User: The target is a DUF1491 family protein from Cohaesibacter. Its site mixes exposed hydrophobic side chains with acidic and basic ones, so a nanobody must cover greasy patches without stranding charges away from water.

Target: MRLTSDLWVSAYLRRRNSAGKPSVLVRRGAKEAGAIFVRVDRLDGTHDLYEPASQLSYSEDNSRQGDRLFRRCLEAVSTFDIMDRLEKEAKFDSDFWVVETECADAGHDLMLADD

Starting nanobody: EVQLVESGGGVVQPGGSLRLSCAASGFLLSDLESYWYRQAAGIERELIASINSRGVGEYVKSVKGRFTISRDNSENTMYLQMNSLRAEDTGLYYCAKPLALGAGGRLTEDSYKPYWGQGTLVTVSS

Backbone model:
């Protein structure tokens, strides 16, 4: 059974902040099934953005375990590039979540889809 | 109590300079990113500058080279130095700060609300 979006976000933020990686909710989305975007601040003036992986990336095992898979859609870009991408998303889906986390060494603690 | 208070706005001629201040209380500006936004009449708020926890600044193209964001951690205050001002820079300037979650990482209603200042008005006119 997959966690609802609000519970997944709460658990992720708790895990990151408990590990000393300052993290914050930037945008609240739909409680149950809002898409979750994760922004990683590399602290050098660049950021990564992770989006939900496509349904084709899931195996039956991942789906049964309730895993959420992500794909990096922007790599080492400015905060303004992140904001532009999220503004485009908001034009078509206003129910998504955005979480921000800091990590100089690019760690993000996300499960990634295979290439 | 958590507060952000902008100051330093005023009326200035084109080509002039102003320095805006954003004083924070109840949290540290050095934690996470902090932002300057501006809003011209009838237009949506525009992000113009950010500064991260290590003091690295980023700028929107229209102000890059003219504006400088900085932070004084001992005063818990950030600044926006605005040089070579133009008429299109006229607007209400806001600082903004998302806050880290409290202990335990549990979401609360306050965790969802970025803090905004009340704004300081900048008018560039001849």
């Amino acid at each position: 059974m997959r966690l609802t979006s609000d519970l997944w976000v709460s658990a992720y933020l708790r895990r990151r902040n408990s590990a000393g990686k300052p993290s914050v909710l930037v945008r609240r989305g739909a409680k149950e099934a809002g898409a979750i975007f994760v922004r990683v601040d590399r602290l050098d003036g660049t950021h990564d953005l992770y989006e939900p992986a496509s349904q084709l990336s899931y195996s039956e095992d991942n789906s049964r375990q309730g895993d959420r898979l992500f794909r990096r859609c922007l790599e080492a870009v400015s905060t303004f590039d992140i904001m532009d991408r999220l503004e485009k998303e908001a034009k078509f889906d206003s129910d998504f979540w955005v979480v921000e986390t800091e990590c100089a060494d690019a760690g993000h603690d996300l499960m990634l889809a295979d290439d | 109590e958590v507060q952000l208070v902008e100051s330093g706005g005023g009326v200035v001629q084109p080509g002039g300079s102003l320095r805006l201040s954003c004083a924070a209380s109840g949290f540290l500006l050095s934690d996470l990113e902090s932002y300057w936004y501006r809003q011209a009449a009838g237009i949506e708020r525009e992000l113009i500058a950010s500064i991260n926890s290590r003091g690295v600044g980023e700028y929107v193209k229209s102000v890059k080279g003219r504006f400088t964001i900085s932070r004084d951690n001992s005063e818990n205050t950030m600044y926006l130095q605005m040089n070579s001002l133009r008429a299109e820079d006229t607007g209400l300037y806001y600082c903004a700060k998302p806050l880290a979650l409290g202990a335990g990482g549990r979401l609360t209603e306050d965790s969802y609300k970025p803090y905004w200042g009340q704004g300081t008005l900048v008018t560039v006119s001849s």

How are variants compared?

Reply: Each is ranked against the best design so far. All structures and outcomes are predictions from a modelled interface, not measurements. Numbering runs sequentially along each chain, without an antibody scheme.

User: How does Y59W+G105D fare in the opening round?

Reply: It is about level by the score, so the starting design stays. Binder position 59, in CDR2, only grazes target Phe80 with either ring. In CDR3, position 105 trades a faint contact with target Leu13 for one with Arg14.

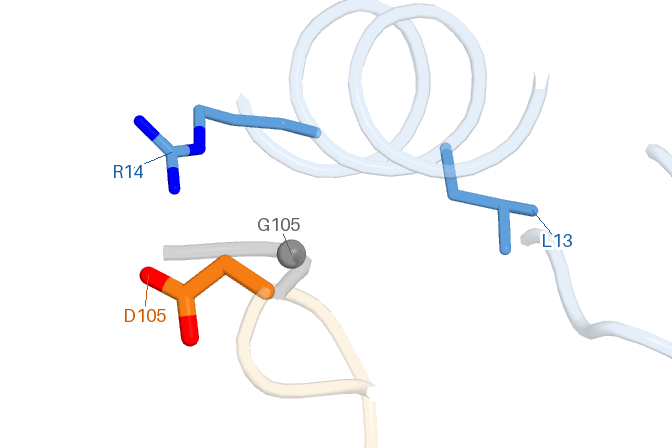
G105D near target Leu13 and Arg14, with the old residue gray, the new one orange and the target blue. These views use one predicted model apiece and draw its polar contacts as dashes; a bond that most other predictions lack is treated as absent in the text.

User: What about E33S+E58Y?

Reply: The calculation strongly disfavors it and finds no reliable pose. Binder Glu33, in CDR1, loses its salt bridge to target Arg39. Also gone is CDR2's Glu58, which hydrogen-bonds to target His47 and the Thr79 backbone. Either mutation could be responsible.

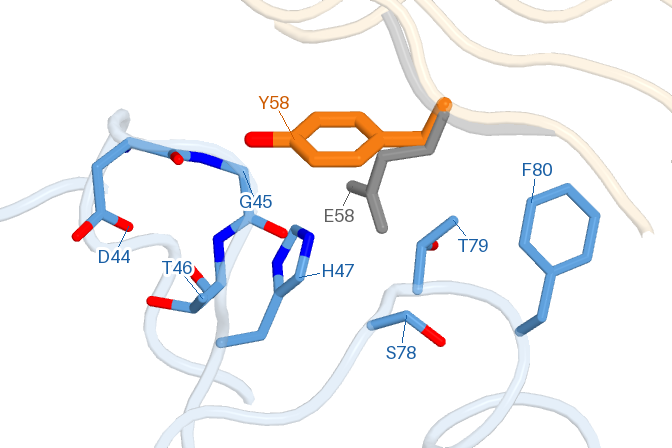
E58Y laid onto the earlier pose, near target His47, Ser78 and Thr79.

User: And L32K+L99I?

Reply: This pair is far inferior by the score, and its placement is uncertain. Binder Leu32 rests against target Pro22, Val24 and Glu102, whereas binder Leu99 only brushes Val24. A charge may suit that largely nonpolar patch poorly.

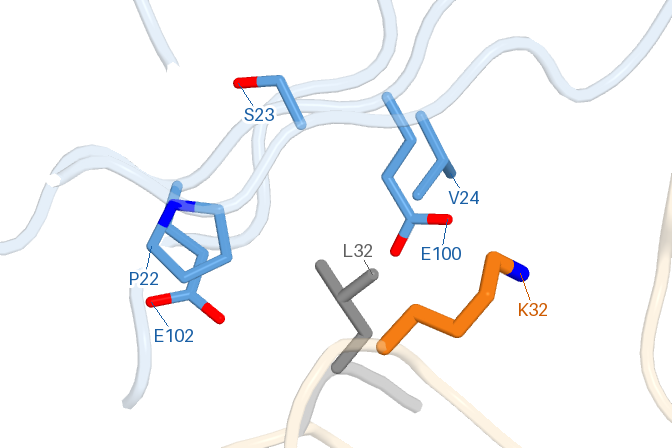
L32K near target Pro22, Val24 and Glu102.

User: What happens with L32D+L107I?

Reply: It is heavily disfavored by the calculation, without a dependable pose. Aspartate would put an acid near target Glu102. Isoleucine changes the branching of binder Leu107, which covers target Val9, Ser10, Leu13 and Leu25. The effects cannot be separated.

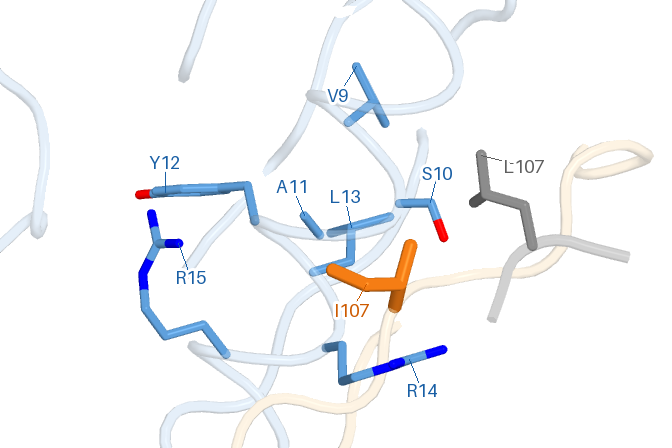
L107I laid onto the earlier pose, near target Val9, Ser10 and Leu13.

User: How does R54L+G105D compare?

Reply: The score is essentially unchanged, and neither mutation is kept. Binder position 54 lies against target Leu43 as arginine or leucine. Binder Asp105 adds a backbone hydrogen bond with target Ser10, to no evident benefit.

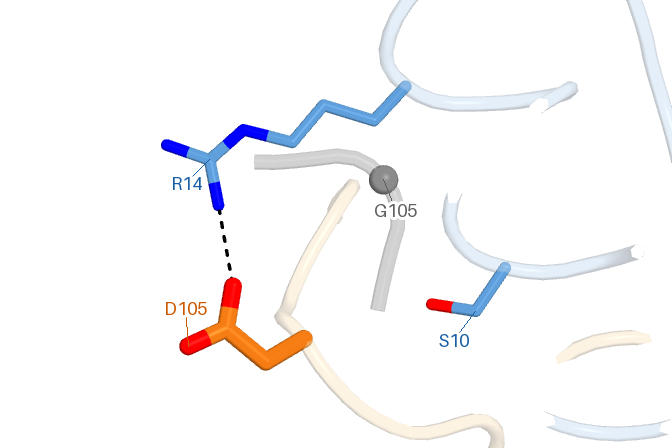
G105D near target Ser10 and Arg14, with the old binder laid onto the new pose.

User: And L32K+G104S?

Reply: By the score it is far inferior, with no trustworthy pose. Binder Gly104 only skims target Arg14, so losing Leu32's packing is the likelier cause, although replacing glycine could also distort CDR3.

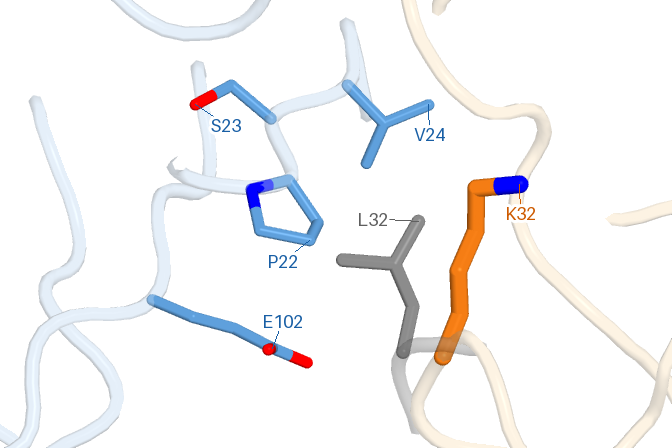
L32K laid onto the earlier pose, near target Pro22, Val24 and Glu102.

User: What does S53Y+R54S do?

Reply: The calculation sharply disfavors it and cannot place the binder reliably. Binder Ser53 sits at the edge of target Leu43 and Glu102, where a ring may not fit, and serine at 54 may be too short to cover Leu43.

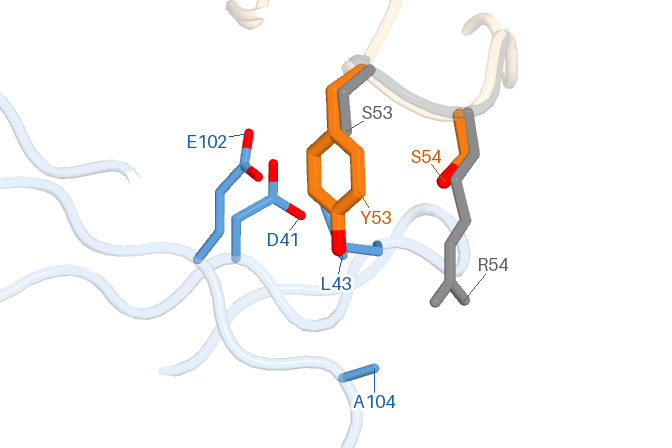
S53Y+R54S laid onto the earlier pose, near target Leu43 and Glu102.

User: And R54L alone?

Reply: It roughly ties with the start and is not kept. Leucine preserves the contact with target Leu43, suggesting that arginine's hydrocarbon stem matters more here than its charge.

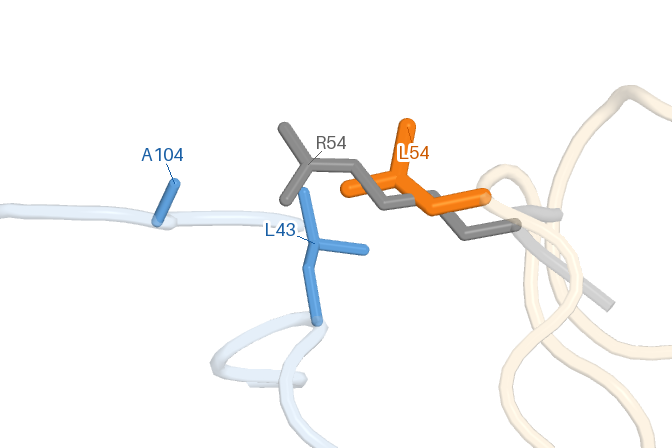
R54L near target Leu43 and Ala104.

User: How about L32N+G105S?

Reply: This variant is far inferior by the score and lacks a credible pose. Binder Gly105 hardly reaches target Leu13. Asparagine at 32 is neutral but polar, so lost hydrophobic packing could explain all the Leu32 replacements, though each comes with another mutation.

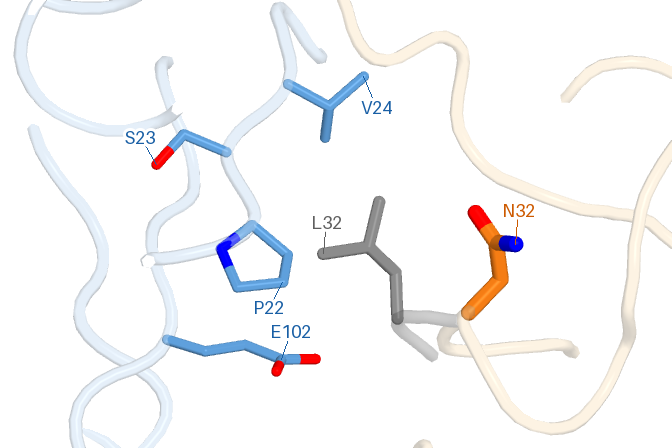
L32N laid onto the earlier pose, near target Pro22, Val24 and Glu102.

User: What does a round with G105D+Y112G give?

Reply: Strongly favored by the calculation, it becomes the best design so far. Binder Asp105 makes no consistent contact. Binder Tyr112 leans on target Leu25 and Arg28, while glycine only skims that stretch.

Elsewhere, binder Thr108 gains a backbone hydrogen bond with target Arg28, and binder Leu107 and Leu32 reach target Trp97 and Ser23, respectively. Removing the ring may let CDR3 settle differently, but this round isolates neither mutation.

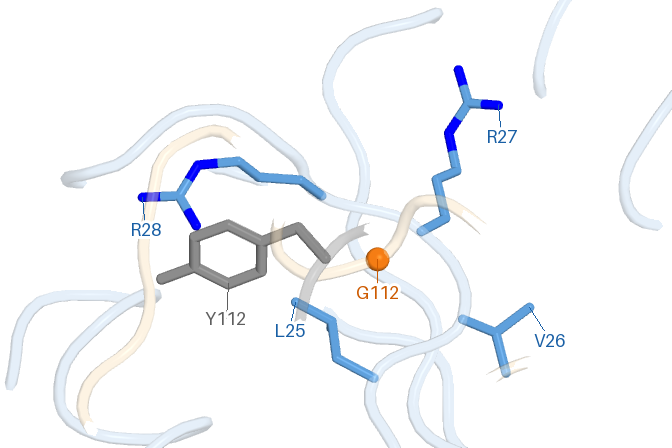
Y112G beside target Leu25, Val26, Arg27 and Arg28.

User: What does P98Y do on that background?

Reply: It is superior by the score and is carried forward. Proline at this CDR3 position contacts target Val24, while tyrosine spans Val24 and Val26, plausibly covering more of the hydrophobic strand. Binder Tyr35 also gains a hydrogen bond to target Glu100.

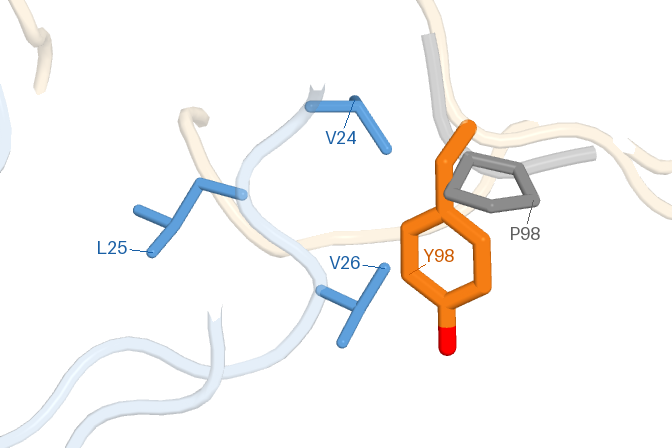
P98Y beside target Val24, Leu25 and Val26.

User: And N52Y?

Reply: The calculation disfavors it, so it is set aside. Binder Asn52 hydrogen-bonds to the target Leu43 backbone. Tyrosine instead lies against Gly45, His47 and Thr79, hydrogen-bonding to the last.

Binder Glu33 now contacts Thr79 too, while binder Tyr35 and Ser53 lose hydrogen bonds to target Glu100 and Glu102. That rearrangement may cost more than the ring gains.

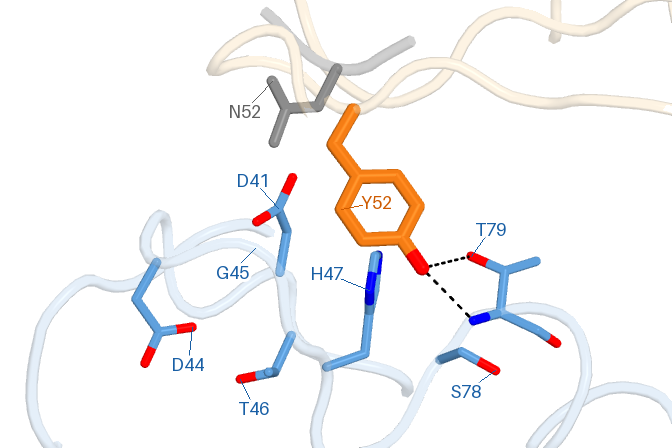
N52Y near target Gly45, His47 and Thr79.

User: What about E58D+G112Y?

Reply: It is far inferior by the score. The binder's shorter Asp58 meets target Phe80 but lacks glutamate's hydrogen bonds to His47 and the Thr79 backbone. Binder Tyr112 presses against target Leu25, Arg27 and Arg28. Both could contribute.

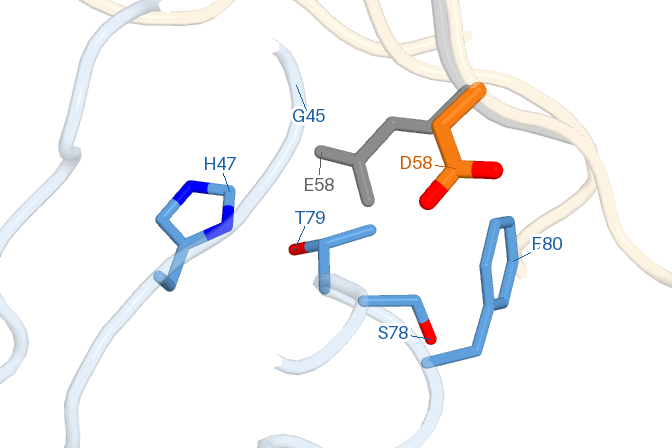
E58D near target His47, Thr79 and Phe80.

User: And G112Y by itself?

Reply: The calculation strongly disfavors it, isolating the value of binder Gly112. The ring adds packing against target Leu25, Arg27 and Arg28, yet binder Thr108 loses its backbone hydrogen bond with Arg28. Bulk here probably holds the loop in a less suitable position.

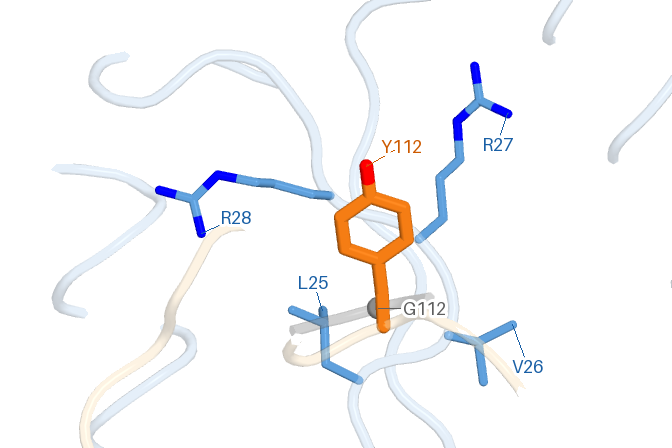
G112Y beside target Leu25, Arg27 and Arg28.

User: How does N52Q+A100E rank?

Reply: It is inferior by the score to the best design so far. Binder Gln52 bonds to the backbone of target Gly45 instead of Leu43, and the bonds from binder Tyr35 and Ser53 disappear, as with N52Y. Binder position 100 makes only glancing contact either way, though its new charge could matter.

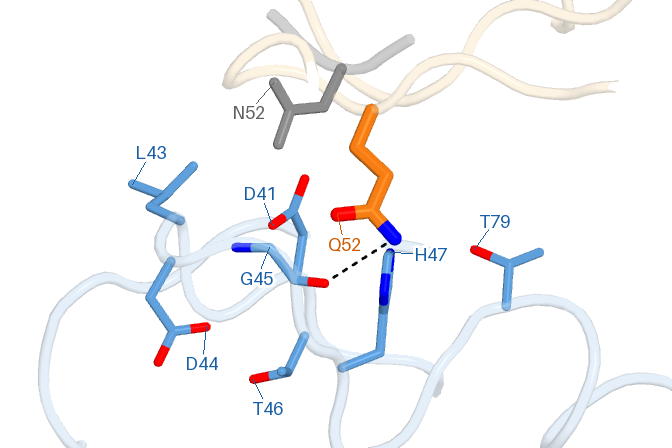
N52Q near target Leu43, Gly45 and His47.

User: What about E33S+N52Y?

Reply: The calculation favors this pair, and both mutations are kept. Binder Ser33 gives up the salt bridge to target Arg39 but removes a negative charge near target Asp41 and Glu100. Binder Tyr52 again covers target Gly45, His47 and Thr79.

Binder Tyr35 switches its hydrogen bond from target Glu100 to Arg39, and binder Arg54 bonds to the target Leu43 backbone. Binder Ser53 and Glu58 lose their bonds to target Glu102 and His47. Since N52Y alone is disfavored, serine may give the ring room or relieve repulsion. E33S is never tested alone.

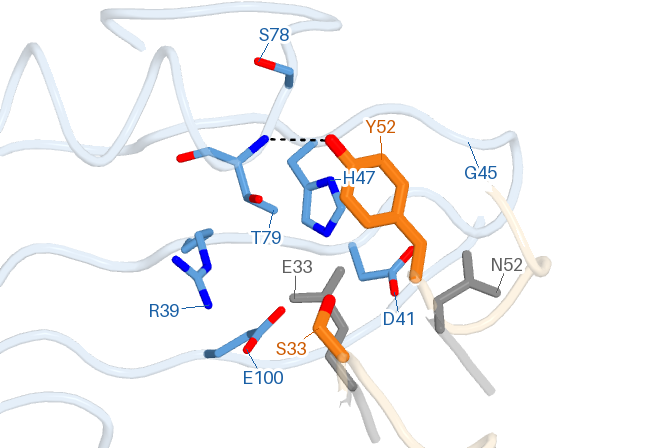
E33S+N52Y near target Arg39, Asp41, His47, Thr79 and Glu100.

User: And D31Y+G112F?

Reply: It is far inferior by the score, with no reliable pose. Binder Asp31 rests on target Pro22, while Gly112 lightly meets target Leu25 through Arg28. Phenylalanine plausibly repeats tyrosine's problem at 112, although D31Y may contribute.

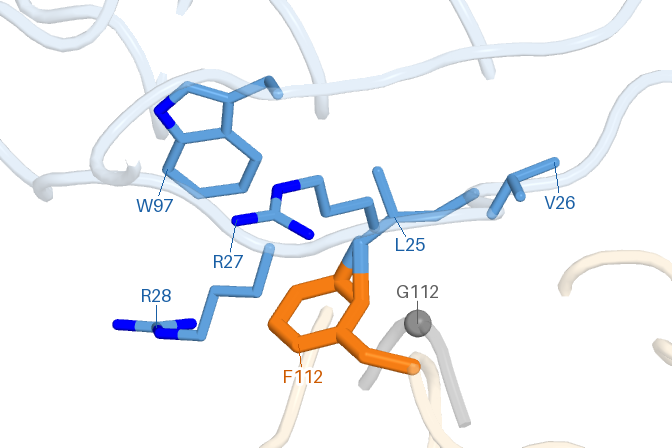
G112F near target Leu25, Arg28 and Trp97.

User: Which design ranks highest overall?

Reply: The one carrying E33S+N52Y+P98Y+G105D+Y112G. It is far superior to the start by the score, and its interface is predicted with confidence.

Sequence: EVQLVESGGGVVQPGGSLRLSCAASGFLLSDLSSYWYRQAAGIERELIASIYSRGVGEYVKSVKGRFTISRDNSENTMYLQMNSLRAEDTGLYYCAKYLALGAGDRLTEDSGKPYWGQGTLVTVSS

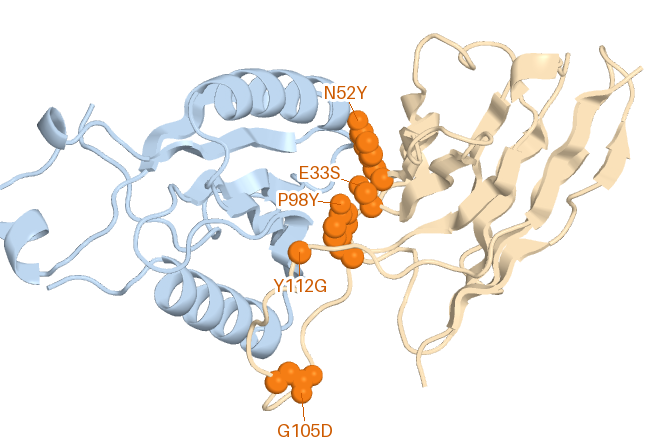
The final complex, with the target pale blue, the binder pale orange and side chains that differ from the start as orange spheres.

User: What does this target want from a binder?

Reply: The predictions favor hydrophobic cover around target Pro22, Val24 and Val26, supplied by binder Leu32 and Tyr98. Binder Leu107 sits against target Val9 and Trp97, and framework Leu47 and Val60, never varied, cover target Phe80.

Around target His47 and Thr79, they favor binder Tyr52 when paired with a small, neutral Ser33. Binder Glu58 supplies hydrogen bonds along target Ser78 to Phe80, and binder Tyr35 engages target Arg39. Binder position 54 accepts arginine or leucine against target Leu43.

In CDR3, they favor glycine at 112, with Thr108 and Glu109 meeting target Arg28 through a backbone hydrogen bond and a salt bridge. Binder Asp105 has no demonstrated benefit.

The calculations argue most directly against a ring at binder position 112 and against Tyr52 alongside Glu33. Less certainly, because the mutations come in pairs, they disfavor polar or charged residues at 32, replacing Glu58, and bulk at 53.